Student: How does a nanobody grip a helical surface where methionines, alanines and a phenylalanine lie right beside charged side chains? That is the problem posed by this site on a PE domain-containing protein from Methylococcaceae.

The target sequence is: MNADPQQIVVLVDARTAAIEELDDSILMETAGVAMALDKLRESLDQVAAHLDNREFEKASHVGYQDVAHNFVFVQRTLAGLQTAVHQKEALISSIAEAAHAAYEDVAPHVERRMQSAVKKSGVPVTHDNLD

The starting nanobody is: EVQLVESGGGLVQPGRSLTLSCAASGFTLSEEESGWYRQAPGKQRELVAAIMSDSTYGADSVKGRFTISRDNAKNSIYLQMNSLRPEDTALYYCAIFKYGIGGGGVFRKNNYWGQGTQVTVSS

The predicted pose of the binder on its target:
Amino acid sequence: MNADPQQIVVLVDARTAAIEELDDSILMETAGVAMALDKLRESLDQVAAHLDNREFEKASHVGYQDVAHNFVFVQRTLAGLQTAVHQKEALISSIAEAAHAAYEDVAPHVERRMQSAVKKSGVPVTHDNLD
Amino acid sequence: EVQLVESGGGLVQPGRSLTLSCAASGFTLSEEESGWYRQAPGKQRELVAAIMSDSTYGADSVKGRFTISRDNAKNSIYLQMNSLRPEDTALYYCAIFKYGIGGGGVFRKNNYWGQGTQVTVSS
């Protein structure tokens, strides 16, 4: 692929903007998980308090109504966060692939220039100084 | 078409209070994930406070000072900001995350933003 530097810059800019929108979404999804965990913790504390007071019917009611509901809420918010993080990772990988492809288009020219500099200076080119 | 309009920003002295308002139109506010973000110059946007159903969230930097609320009758969300500090200076944005499918989903695919209202805290 013949890499046009301007096309690569446009591609990277577009994907960077998409990552920034995902960062905003990840912030909201993280807050959602925190809110869900706080609700679950609150209902678990209520069960514990009822058990400490030997209020077994009330403890059972909170368990079936609130704890179960809040656990599902945690699962849903976690799935949302996982989805947003996965989308961000995919976009980052696509930027890395685009950057690698651009480097491969330029790399023969860089290597030829370095080999010319080595012949003038006498310093050998090794893969350690190309890494 | 969804529109969000923020208001209530301004220049205030440290230690004072402001209330930000976000009026939604084209969308009936109910239990959607909504929140306030802020962005200081040269910084990434950060989530300040969020509300989802009955639950609220506040970032650690503003916890105990800022309170988010929702008034479905006025189709609005609010941010009460108390004990304001110079580091709270930023452009504040309201955001609403619309349900993904049929109003029953928890996950968002669409984010709606207002234009922002400036808050400047300076002595």

Tutor: It has to cover nonpolar surface while accommodating the charges. Every structure and binding effect we discuss comes from a computational model, with nothing measured. Numbering runs sequentially along each chain, not by an antibody scheme.

At the start, binder framework residues Y37, R45 and W113 gather around target D24, with R45 forming a salt bridge. Target M28 touches binder E33, Y37, L47, A50 and F97, while CDR2 covers target M35.

Student: What does E31D/Y57W do?

Tutor: Predicted binding is stronger, and this candidate becomes the baseline. In CDR2, Y57 lies against target A31, A34 and M35, and tryptophan keeps A31 and M35. Position 31 in CDR1 has no steady contact with either acid. The broader ring may cover the nonpolar patch better, though the two substitutions are not tested separately.

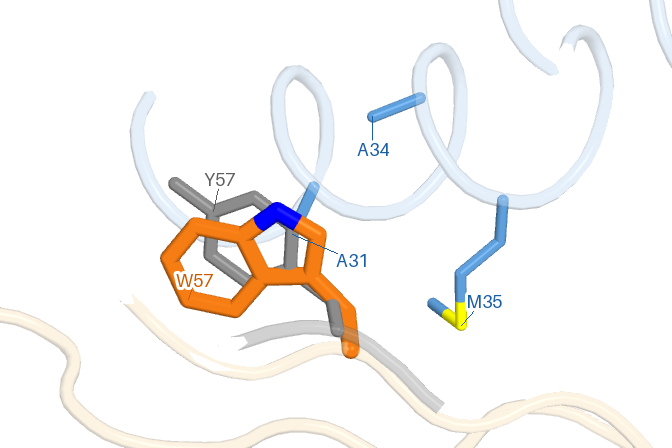
Y57W is shown with the old side chain in gray, the new one in orange, and target A31, A34 and M35 in blue. Dashes in these pictures mark polar contacts in a single prediction; some don't hold up in repeat predictions, and the text doesn't count them.

Student: How about F97H, in CDR3?

Tutor: Predicted binding is much weaker. F97 rests on target S25 and M28, whereas with histidine the model finds no reliable placement for the nanobody. A smaller, more polar ring is probably a poorer partner for methionine.

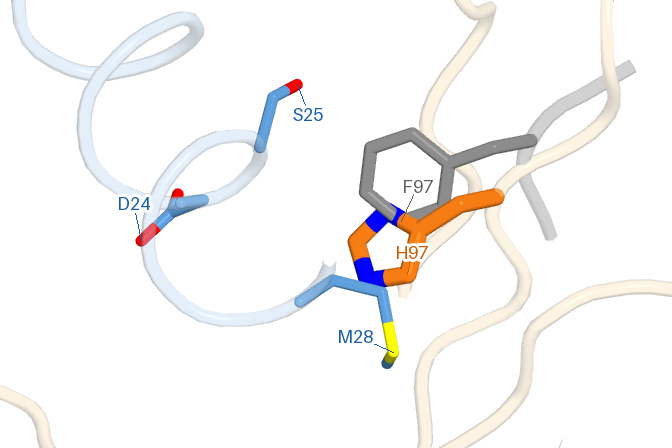
F97H is shown beside target D24, S25 and M28.

Student: And F97G/K109S/N111R, all in that loop?

Tutor: That is predicted to be very damaging. In the baseline, binder N111 hydrogen-bonds to target S25, and K109 has no steady partner. The candidate has no dependable bound structure. Removing the ring that covers target M28 is a plausible cause, but the other substitutions could contribute.

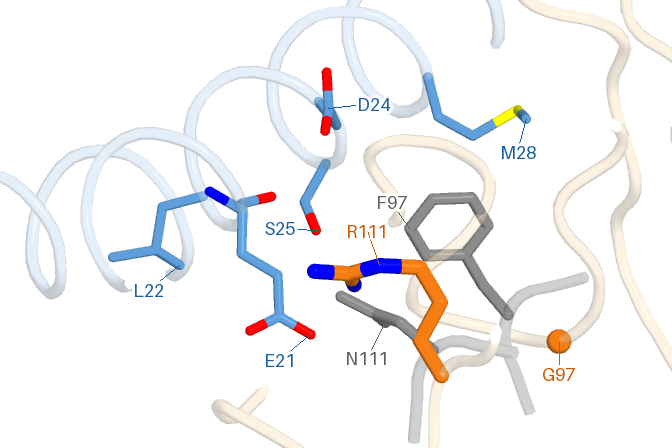
N111R and F97G are laid onto the earlier pose, near target D24, S25 and M28.

Student: What happens with T56L?

Tutor: It makes predicted binding far weaker. T56 in CDR2 only grazes target M35, yet leucine leaves the binding arrangement uncertain. The contacts don't explain this, though threonine may help shape the loop.

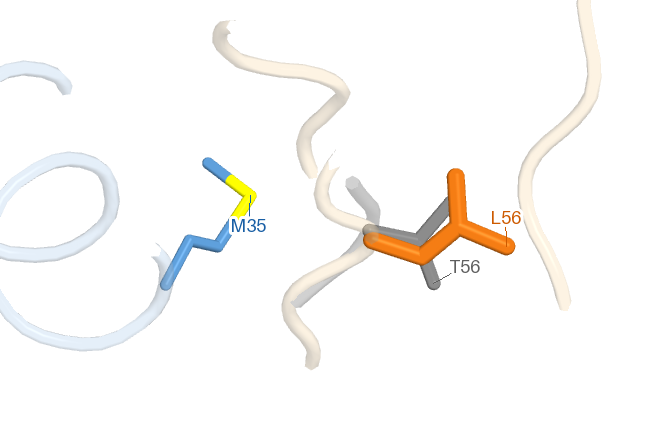
T56L is laid onto the earlier pose beside target M35.

Student: Suppose the candidate is T56I/W57M/F97H.

Tutor: Again predicted binding is much weaker, with no trustworthy complex. This replaces both the tryptophan on target A31 and M35 and the phenylalanine on target M28. Since F97H alone is very damaging in the model, we learn little about the other two substitutions.

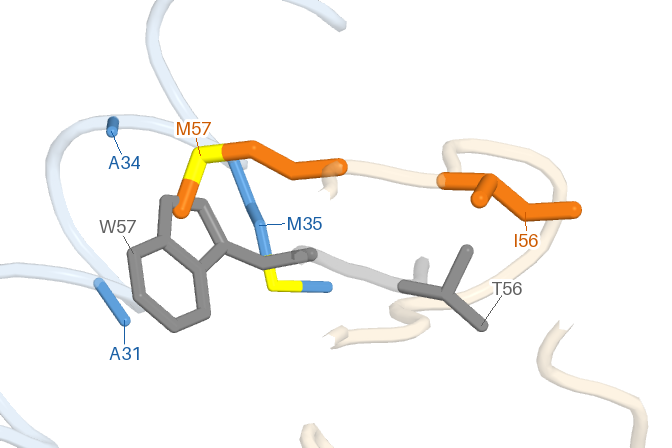
W57M and T56I appear with target A31, A34 and M35.

Student: What about W57Q alone?

Tutor: It is predicted to be highly damaging, so the baseline remains E31D/Y57W. The model cannot settle on a complex. Flexible, polar glutamine presumably cannot replace the flat surface that tyrosine or tryptophan offers target A31 and M35.

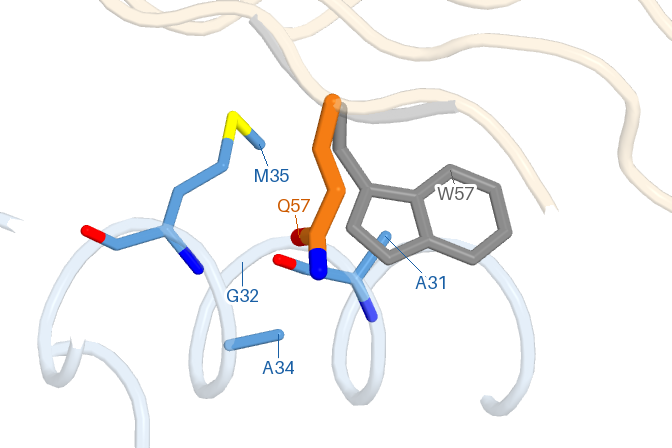
W57Q is overlaid on the earlier pose with target A31, G32, A34 and M35.

Student: How does E33L fare, in CDR1?

Tutor: It is predicted to be advantageous and joins the baseline. E33 touches target M28 but puts a negative charge near target E29. Leucine keeps the M28 contact and also lies against target E29 and G32, so the likely benefit is trading repulsion for nonpolar packing. Elsewhere, binder D31 and S53 reach target F73 and binder M52 reaches target A36, while binder A50 eases away from M28.

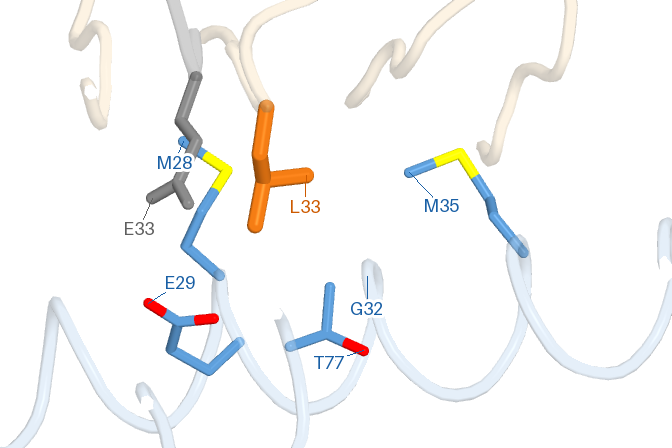
E33L is shown among target M28, E29, G32, M35 and T77.

Student: What comes of S34V/A50I/S55I?

Tutor: Predicted binding is far weaker, and no convincing placement emerges. In the baseline, binder S34 and A50 only brush the area around target M28, while S55 meets target M35 and K39. Larger, branched side chains may not fit, but no single substitution can be blamed.

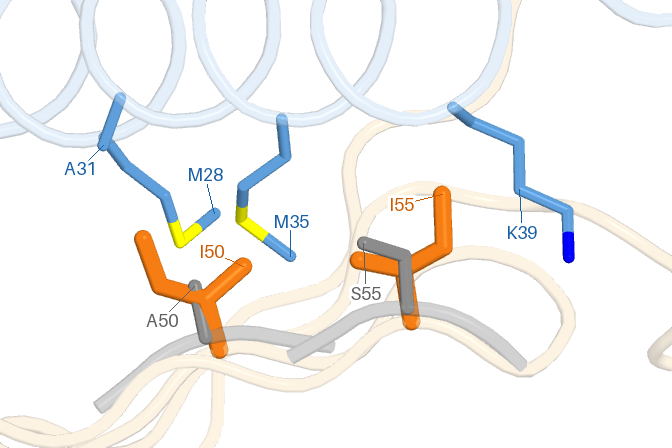
A50I and S55I appear with target M28, A31, M35 and K39.

Student: With target E29 nearby, what does F97K do?

Tutor: It weakens predicted binding. F97 now contacts target S25, M28 and E29. Lysine still touches M28 and E29, hydrogen-bonds to S25 and forms a salt bridge with E29. Those polar bonds apparently don't repay the loss of the phenyl ring and the cost of taking a charge partly out of water.

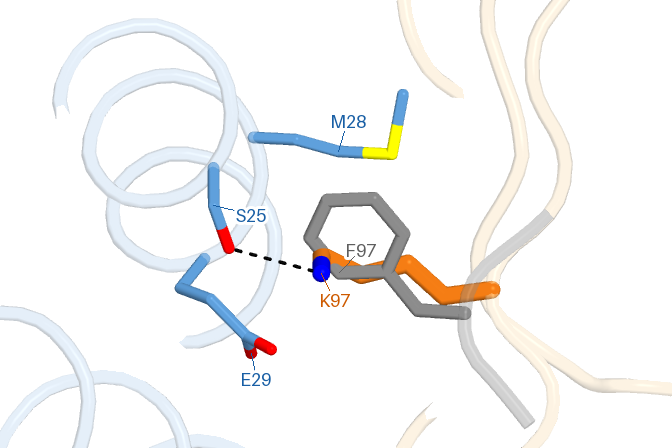
F97K is shown with target S25, M28 and E29.

Student: And S34M/A95L/K109V?

Tutor: This candidate is predicted to be damaging. Binder position 34 still only skims target M28, while L95 in CDR3 makes fuller contact with it than alanine does. However, K109 has a salt bridge to target E29 in this baseline, and valine has no steady contact. That loss may outweigh the added packing.

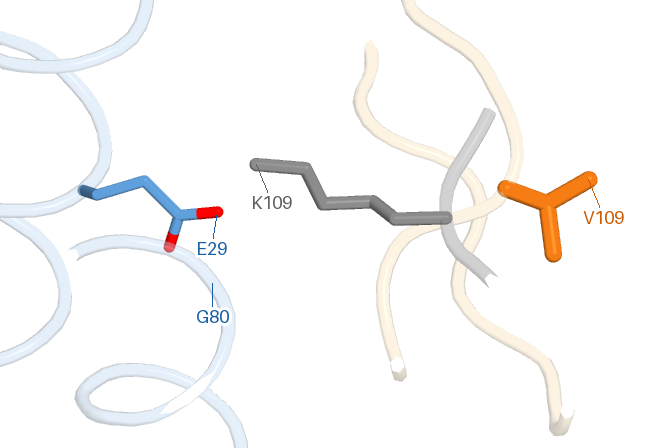
K109V is shown with target E29 and G80.

Student: What is the effect of M52Y, in CDR2?

Tutor: It is predicted to be tolerated, with binding about unchanged, and the baseline keeps methionine. M52 touches target M35, A36, F73 and T77. Tyrosine keeps M35 and F73, and exchanges the others for target K39 and a hydrogen bond to target H69. Other contacts shift too, with binder L33 and Y99 replacing D31 and S53 against F73. The gains and losses seem to cancel.

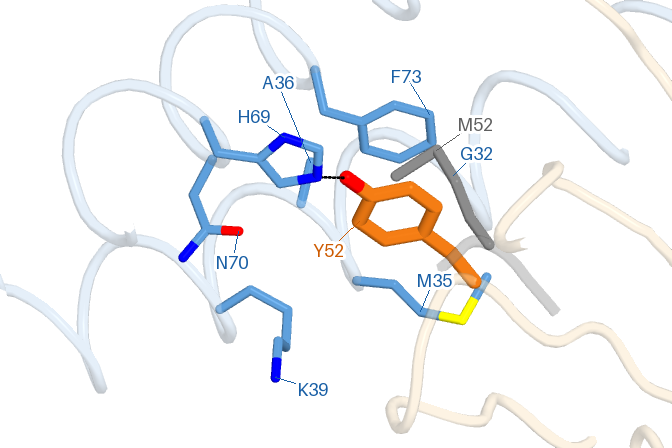
M52Y appears among target M35, A36, K39, H69 and F73.

Student: How does L33N/M52W compare?

Tutor: Predicted binding is much weaker, with no reliable structure to inspect. Asparagine puts a polar amide where leucine covers target M28, E29 and G32, and tryptophan adds bulk between target M35 and F73. Either could be responsible.

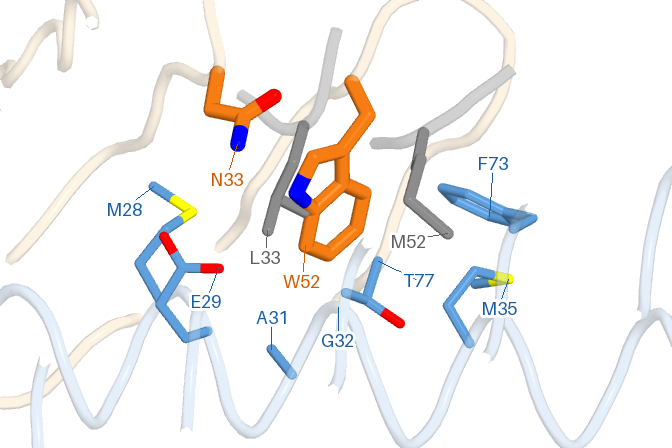
M52W and L33N are shown with target M28, E29, G32, M35 and F73.

Student: What about A50Y/F107T?

Tutor: The pair is predicted to be severely damaging, and the nanobody's placement becomes uncertain. Binder A50 sits just within reach of target M28, A31 and M35, so tyrosine may crowd the interface. F107 has no steady target contact, though it could support CDR3 itself.

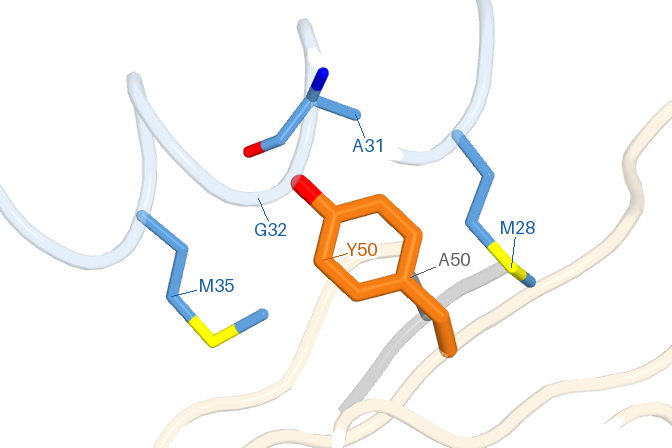
A50Y is shown near target M28, A31, G32 and M35.

Student: What if two aromatics become leucine, in W57L/F97L?

Tutor: Predicted binding is far weaker. L57 still touches target A31 and M35, while L97 keeps target M28 and E29 but loses S25. Binder M52 also exchanges target M35 for G32. Such modest shifts hardly explain so large a drop, but the result suggests that hydrophobicity alone is not enough at one or both positions.

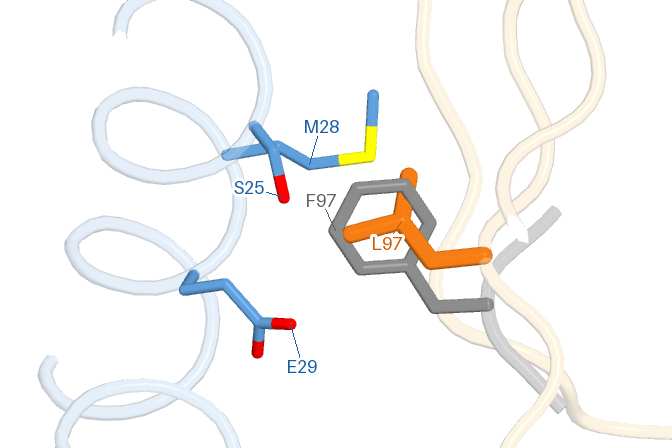
F97L appears beside target S25, M28 and E29.

Student: What does S53D/K109H/N111Y give?

Tutor: Stronger predicted binding, so all three enter the baseline. In CDR2, D53 keeps serine's contact with target F73 and adds a hydrogen bond to target H69. H109 replaces the salt bridge to target E29 with a hydrogen bond and lies against target E29 and T77. Y111 rests on target S25 instead of hydrogen-bonding to it, and binder M52 gains target G32. Wider coverage may be the benefit, but the credit belongs to the set.

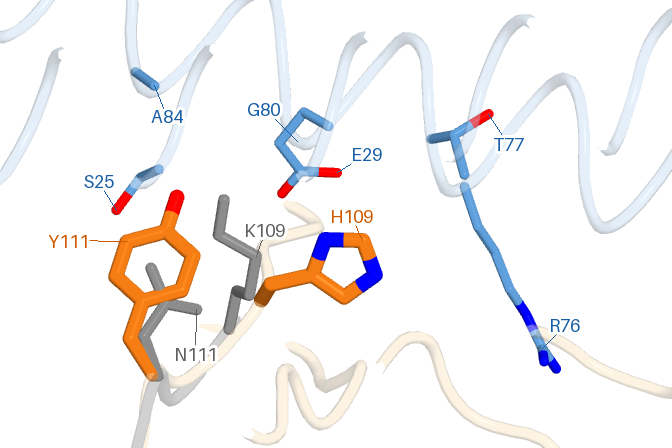
K109H and N111Y are shown with target S25, E29, R76 and T77.

Student: And M52Y/F97H on that baseline?

Tutor: Predicted binding is weaker. Of methionine's contacts with target G32, M35, A36, F73 and T77, Y52 keeps only F73. H97 retains phenylalanine's partners and hydrogen-bonds to target E29, as does binder Y99. Meanwhile, binder D53 and H109 lose their hydrogen bonds to target H69 and E29. The new bonds seem not to compensate for what is lost.

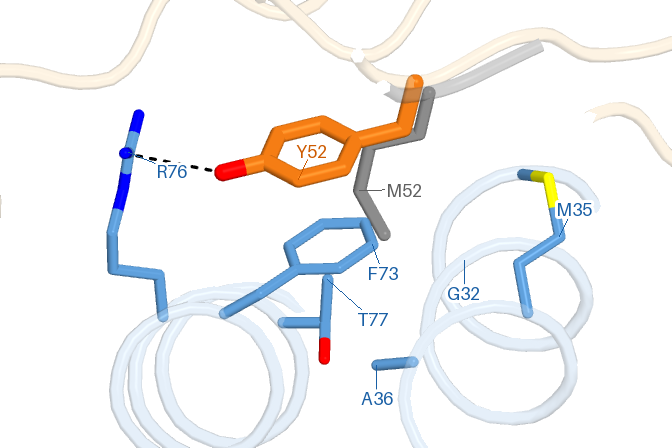
M52Y is shown among target G32, M35, A36, F73 and T77.

Student: Which design is best overall?

Tutor: It is E31D/E33L/S53D/Y57W/K109H/N111Y. Its predicted binding is much stronger than the starting nanobody's, although confidence in the modelled interface is only moderate.

Its sequence is: EVQLVESGGGLVQPGRSLTLSCAASGFTLSDELSGWYRQAPGKQRELVAAIMDDSTWGADSVKGRFTISRDNAKNSIYLQMNSLRPEDTALYYCAIFKYGIGGGGVFRHNYYWGQGTQVTVSS

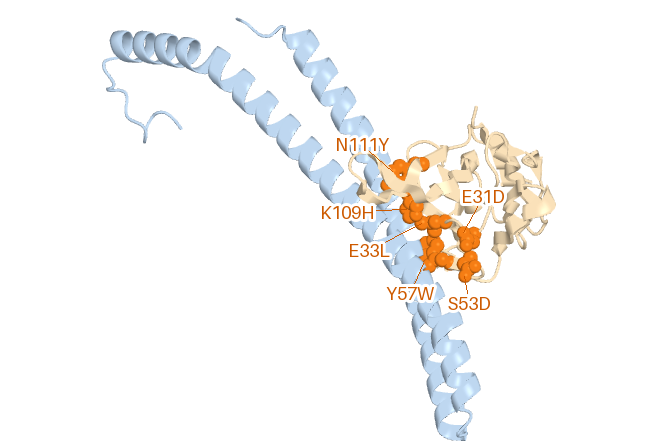
The whole final complex shows the target in pale blue, the binder in pale orange, and side chains that differ from the start as orange spheres.

Student: So what does this target want from a binder?

Tutor: The predictions favor nonpolar cover along target M28, A31, G32 and M35. On the binder, that means leucine at 33 rather than an acid beside target E29, phenylalanine at 97, and a broad aromatic such as tryptophan at 57. Methionine at 52 spans target M35 and F73, and tyrosine is tolerated there as a lone substitution.

Around that core, they favor polar partners and further packing: binder D53 with target H69, H109 with target E29 and Y111 on target S25, supported only as a group. Binder R45 and D54 form salt bridges with target D24 and K39, respectively, and framework Y37, L47 and W113 cover the stretch from target D24 to M28, though no candidate tests these five.

The predictions argue against histidine or lysine at binder position 97, glutamine at 57, leucine at 56 and leucines at both 57 and 97. Less certainly, they disfavor bulk at 50. A new salt bridge or hydrogen bond appears to be a poor trade when it costs the nonpolar core.